Engineer: The target is amidophosphoribosyltransferase from Candidatus Cloacimonadota.

Target sequence: MKLFDLLIPPVCLACHSRLDNAKETICGECKERVALLAEDYCTKCGSPLVDSICESCAEHSYSFDLHRSVYRYGDVVQSLVHCFKYNERRKVAGYFGSAMRARAAQTDEYSGFDCIIPVPLHRVRRRERGYNQSELLGRELAKGLGIPYRELVSRRLYTLSQTRLTKQQRERNLEGAFRLKRSADLAGKNIIIVDDVFTTGTTVDRISKLLKDKGAAKVAVLTAARA

Starting nanobody: QVQLVESGGGLVQAGGSLRLSCAASGFTISTLNSHWYRQAPGKEREWVAAIFGKSGSTHYADSVKGRFTISRDNAKNTVYLQMNSLKPEDTAVYYCNVYGFVSPIDFGDYWGQGTQVTVSA

Predicted structure:
Amino acid sequence: MKLFDLLIPPVCLACHSRLDNAKETICGECKERVALLAEDYCTKCGSPLVDSICESCAEHSYSFDLHRSVYRYGDVVQSLVHCFKYNERRKVAGYFGSAMRARAAQTDEYSGFDCIIPVPLHRVRRRERGYNQSELLGRELAKGLGIPYRELVSRRLYTLSQTRLTKQQRERNLEGAFRLKRSADLAGKNIIIVDDVFTTGTTVDRISKLLKDKGAAKVAVLTAARA
Amino acid sequence: QVQLVESGGGLVQAGGSLRLSCAASGFTISTLNSHWYRQAPGKEREWVAAIFGKSGSTHYADSVKGRFTISRDNAKNTVYLQMNSLKPEDTAVYYCNVYGFVSPIDFGDYWGQGTQVTVSA
Repeated sequence: MKLFDLLIPPVCLACHSRLDNAKETICGECKERVALLAEDYCTKCGSPLVDSICESCAEHSYSFDLHRSVYRYGDVVQSLVHCFKYNERRKVAGYFGSAMRARAAQTDEYSGFDCIIPVPLHRVRRRERGYNQSELLGRELAKGLGIPYRELVSRRLYTLSQTRLTKQQRERNLEGAFRLKRSADLAGKNIIIVDDVFTTGTTVDRISKLLKDKGAAKVAVLTAARA
Repeated sequence: QVQLVESGGGLVQAGGSLRLSCAASGFTISTLNSHWYRQAPGKEREWVAAIFGKSGSTHYADSVKGRFTISRDNAKNTVYLQMNSLKPEDTAVYYCNVYGFVSPIDFGDYWGQGTQVTVSA
């Protein structure tokens, strides 16, 4: 317990209850409500299987070779993602980063990769927020796996809100949204993409397609949570 | 259009009650996390209460436990804060905050403009 804990008590980032240990991110009750993803999952995208079929891969022709997540998206994870975007970046980066490192270590699926890259944030959004959450996660994972963190892809298009757009407009925006940085050398490289939340996978899929088109051999994706 | 609108604030004597409403339009709140915050003049904004989207579980700051109740009516797409046994130190502008994925690719963080609550001695 640090002296600052006596003046401003640490609280659970999800429910705001007082924490006994200032280094904890969420309380015991909220930890019990964080759901891990099921073990019977699609070998490509990591989605739970329905009758031995992956519905996500039935709808999508993903360019990445595999994707895995740690947590199922729920109320507690939603609060952590909110904090990650706006408040307690260091605590949440540690919490998700540790979980992602542990998940990557469970199997050999993330062995033999050359580097880790984040899903890029547009420079306007980065200026507004002051950081990229995927960068924080990528650096945590790179340390844990002992391979370099790189920034190989930039976000070319800035959009104010996707909720104003039709489905076709959203898809078209993502098709042109990313480009390789001039310094990138992808020939034969195996690359891990990291992000905080996998929803439909469209963002990481577009980046994966770009990497593969430019010579990457294997593209894996690792996220903290799947919605 | 997406917006949150708070209402129900006003002037009340100590010991009285008020019910604040936060009506959402342009998105559905039933799976999103909702919070109330307040800010007194010259003070930092402080957290008051939360209701979680899927579970509906509720949480309160120690200063308001037993006096305030957060609730949600999904049919009206509205979050409420029932404030009982009000004290002069509850005087503040009260803000509603709702966040989460409003579409598969959009994580929203929405705030209302606030409603003034003034508790006289």

Analyst: All structures and binding effects here come from computed models of the complex, not from measurements.

Engineer: Numbering each chain sequentially, what does F52L in the binder's CDR2 do?

Analyst: It is predicted to be deleterious. F52 rests against target A14, C15, R33 and D75, and the mutant has no reliable binding mode. Leucine probably cannot cover that patch as a broad, flat ring does, so F52 stays.

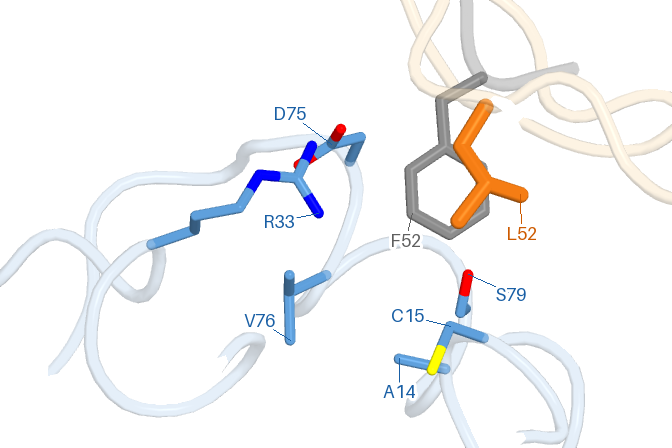
F52L near target A14, C15, R33 and D75, with the old side chain gray, the new one orange and target residues blue. These views use one predicted model apiece and draw its polar contacts as dashes; the discussion ignores those that don't recur across predictions.

Engineer: What about I105L in CDR3?

Analyst: Predicted binding is improved. Isoleucine touches target Q162 and R170, whereas leucine keeps only Q162, and binder D106 loses its contacts with target T163. These losses do not explain the gain. I105L joins the parent sequence.

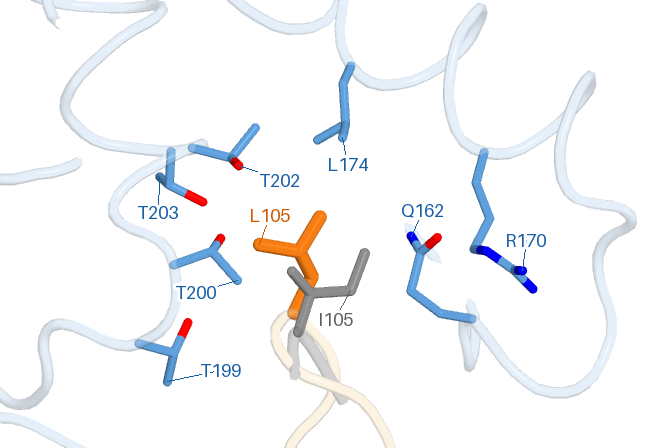
I105L with target Q162, R170, L174 and T200.

Engineer: And N97H together with L105P, both in CDR3?

Analyst: That is a large predicted loss, and neither is kept. Binder N97 only grazes target H82, while L105 lies against target Q162. The mutant cannot be placed with confidence. Proline may distort the loop, or histidine may crowd its base, but their effects cannot be separated.

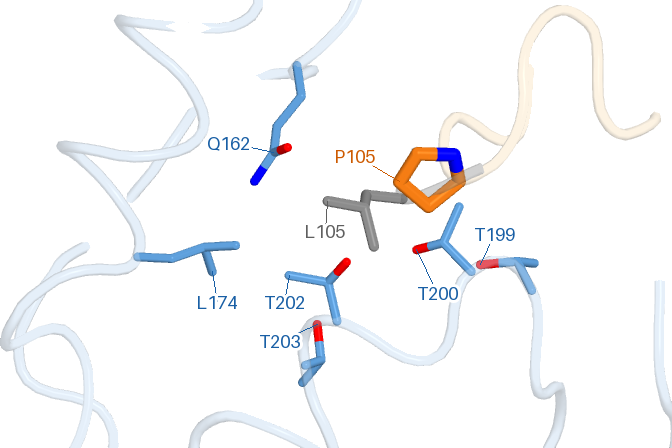
L105P with target Q162, L174, T199 and T200.

Engineer: How does G100P in the same loop fare?

Analyst: It underperforms badly in silico. G100 makes only glancing contact with target Y73 and Q78, yet no convincing complex emerges with proline. The loop may need glycine's small size or backbone freedom, and G100 stays.

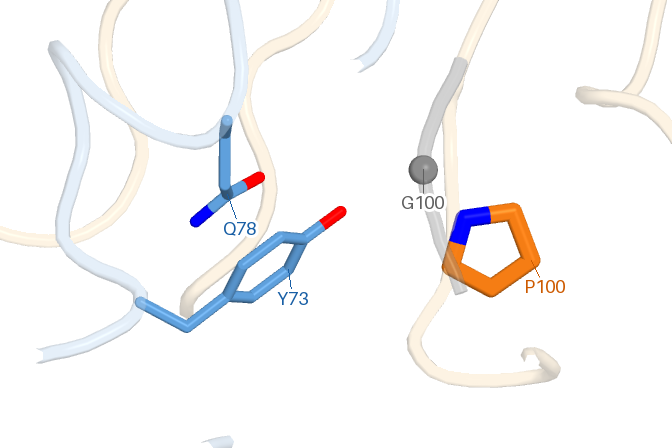
G100P beside target Y73 and Q78.

Engineer: What happens with L32F in CDR1?

Analyst: Predicted binding is reduced, so L32 remains. Either side chain merely brushes target Q78. Binder N33 gains packing against target D75 and a hydrogen bond to target S79, but binder T31 loses its backbone hydrogen bond to Q78. The ring may shift the loop without adding useful contact of its own.

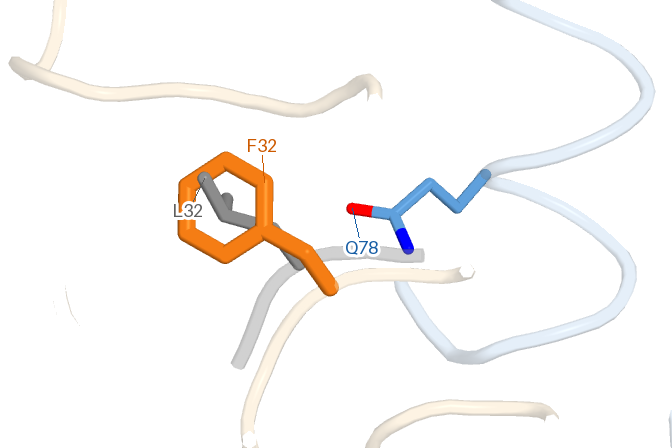
L32F beside target Q78.

Engineer: What does Y99I in CDR3 do?

Analyst: It is predicted to be strongly deleterious. Y99 lies along target helix residues Q78, S79 and H82 and hydrogen-bonds to S79. The mutant has no dependable placement, plausibly because the short, branched isoleucine supplies neither a ring nor a hydroxyl. The parent sequence keeps Y99.

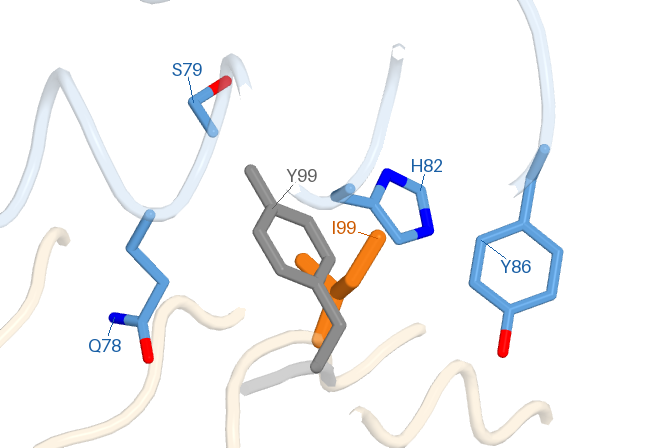
Y99I laid onto the parent's pose, with target Q78, S79, H82 and Y86.

Engineer: How about K54W in CDR2 with F107W in CDR3?

Analyst: The pair gives a large predicted gain, and both enter the parent sequence. K54 offers only a backbone hydrogen bond to target D75. W54 keeps it and adds packing against target Y73, G74 and D75, while binder G53 gains its own backbone bond to D75. W107 covers target V81, H82 and K85 as phenylalanine does, but gives up Y86. The new CDR2 contacts suggest an explanation, though neither substitution can be credited alone.

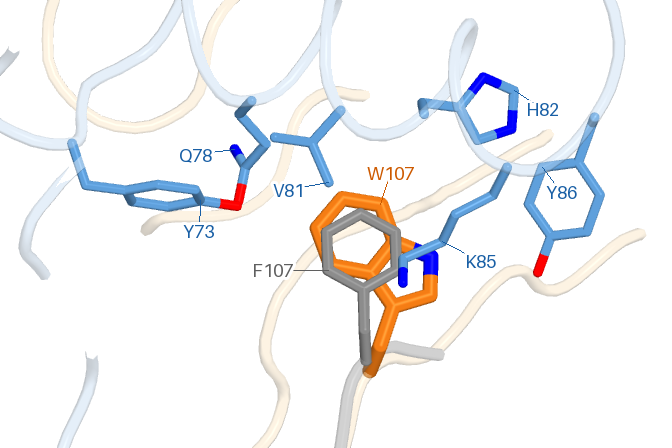
F107W with target V81, H82, K85 and Y86.

Engineer: And Y99L in CDR3?

Analyst: Predicted binding is sharply reduced, so tyrosine stays. Its contacts with target Q78, S79 and H82 give way to an uncertain complex. Leucine branches farther from the backbone than isoleucine, so the shared problem is probably the missing ring, hydroxyl or both.

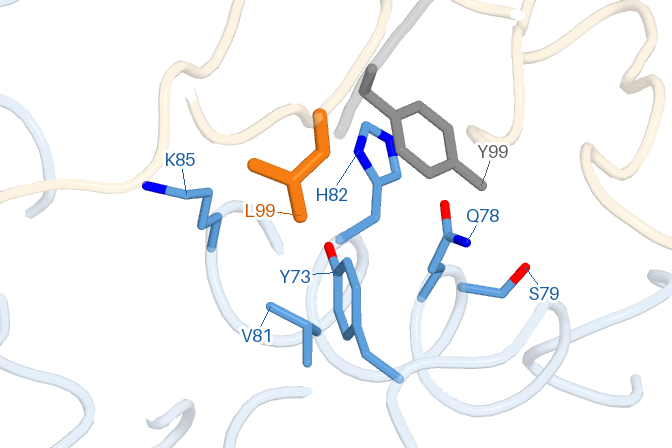
Y99L with target Q78, S79, V81 and H82.

Engineer: What comes of G26T in CDR1 plus G53E in CDR2?

Analyst: This mutant falls far below the parent sequence in silico and is dropped. Binder G26 has no lasting target contact, whereas the G53 backbone bonds to target D75. No trustworthy arrangement emerges for the mutant. Glutamate might repel D75 or strain the turn, but G26T could also contribute.

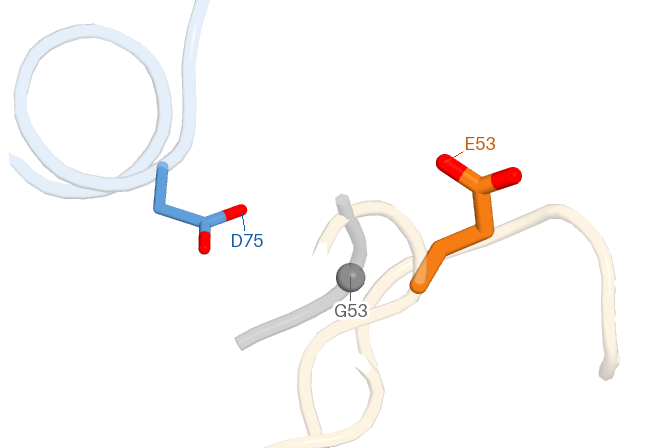
G53E beside target D75.

Engineer: What does Y99I do now that the binder carries W54 and W107?

Analyst: Again it is a large predicted loss, and Y99 is retained. Without tyrosine's packing on the target helix and its bond to S79, the binding mode is unresolved. The two tryptophans apparently cannot compensate.

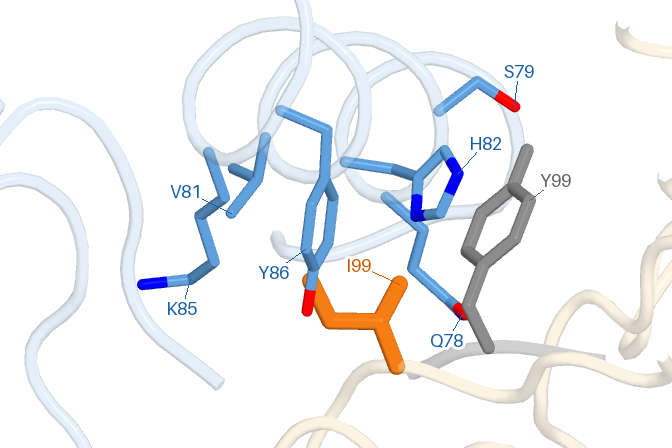
Y99I with target Q78, S79, H82 and K85.

Engineer: And G100A with D106Y in CDR3?

Analyst: Together they are predicted to be highly deleterious, and neither carries forward. In the current parent, D106 packs against target Q162 and T163, hydrogen-bonds to their backbone and forms a salt bridge with target R170. G100 skims target Y73 and Q78. The mutant lacks a credible docked position. Tyrosine removes the charge and may not fit that polar site, but alanine could equally disturb the loop.

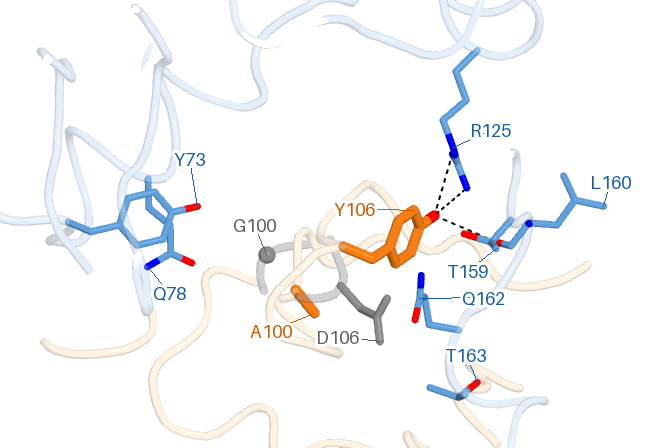
D106Y and G100A with target Y73, Q78, Q162 and T163.

Engineer: How does W54Y in CDR2 fare?

Analyst: It outperforms the parent sequence in silico and is adopted. Tyrosine preserves the packing against target Y73, G74 and D75 and the backbone bond to D75, while binder F52 regains contact with target R33. The smaller ring may cover the same patch while letting CDR2 settle more comfortably.

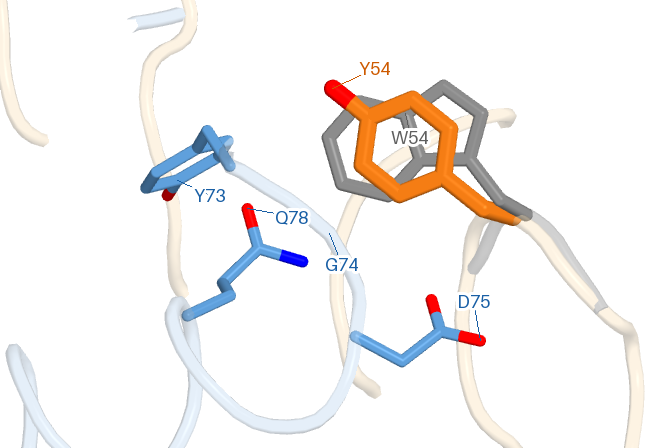
W54Y with target Y73, G74, D75 and Q78.

Engineer: What about V102I in CDR3?

Analyst: It is predicted to be neutral, so V102 stays. Valine hardly reaches target T163 and isoleucine packs against it, but binder F52 loses its contact with target R33. The two changes may offset each other.

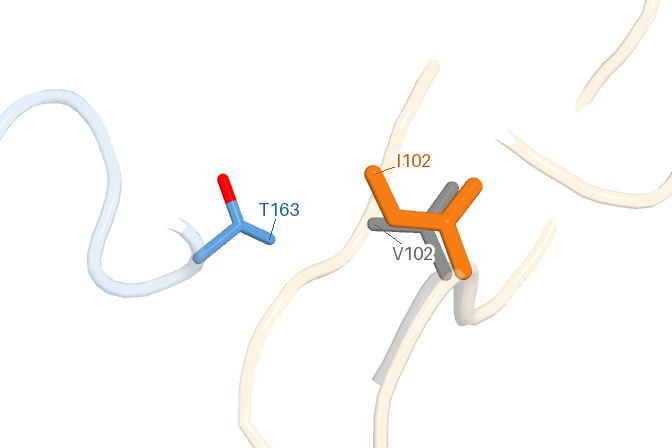
V102I beside target T163.

Engineer: And W107T in CDR3?

Analyst: Predicted binding is greatly reduced, and W107 is kept. Tryptophan spans target V81, H82 and K85, while the threonine mutant has no well-defined fit. Both phenylalanine and tryptophan cover this helix surface, so threonine is probably too small.

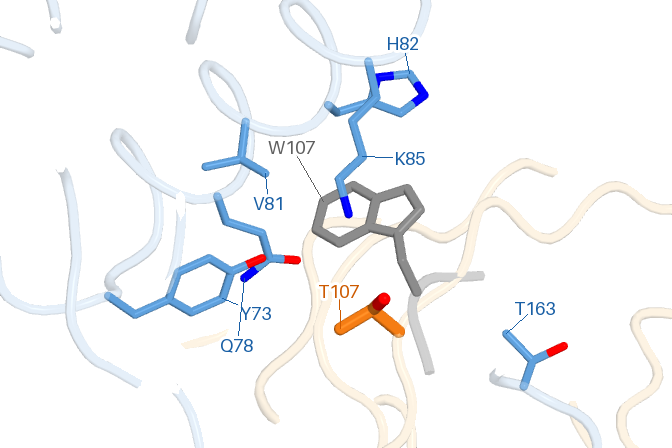
W107T with target V81, H82, K85 and T163.

Engineer: Which design is best overall?

Analyst: The one carrying K54Y, I105L and F107W, which far outperforms the start in silico and has a confidently predicted interface.

Final sequence: QVQLVESGGGLVQAGGSLRLSCAASGFTISTLNSHWYRQAPGKEREWVAAIFGYSGSTHYADSVKGRFTISRDNAKNTVYLQMNSLKPEDTAVYYCNVYGFVSPLDWGDYWGQGTQVTVSA

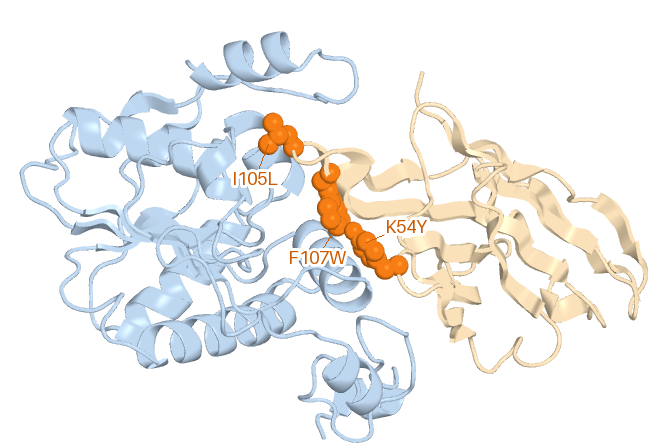
The whole final complex, with the target pale blue, the binder pale orange and the side chains that differ from the start as orange spheres.

Engineer: What does this target want from a binder?

Analyst: The predictions favor aromatic side chains on the target helix from Q78 to K85: tyrosine at binder position 99, where it also bonds to target S79, and a large ring at 107. In CDR2 they favor F52 against target A14, C15 and R33, and a ring at 54 over target Y73 to D75, with tyrosine ahead of tryptophan. Leucine is preferred to isoleucine at binder 105, for reasons the contacts leave unclear.

Polar contacts surround these rings in the model. The binder backbone from 53 to 55 bonds to target D75, binder S55 and S57 to target R33, binder T31 and N33 to target Q78, and binder D106 to the backbone of target Q162 and T163. Binder F101 also packs against target Y73, V197 and T199, though no mutant probes it.

The predictions argue against aliphatic replacements at binder 52 and 99, threonine at 107, phenylalanine at 32 and proline at 100. G53E, L105P and D106Y also call for caution, although each appears only alongside another substitution.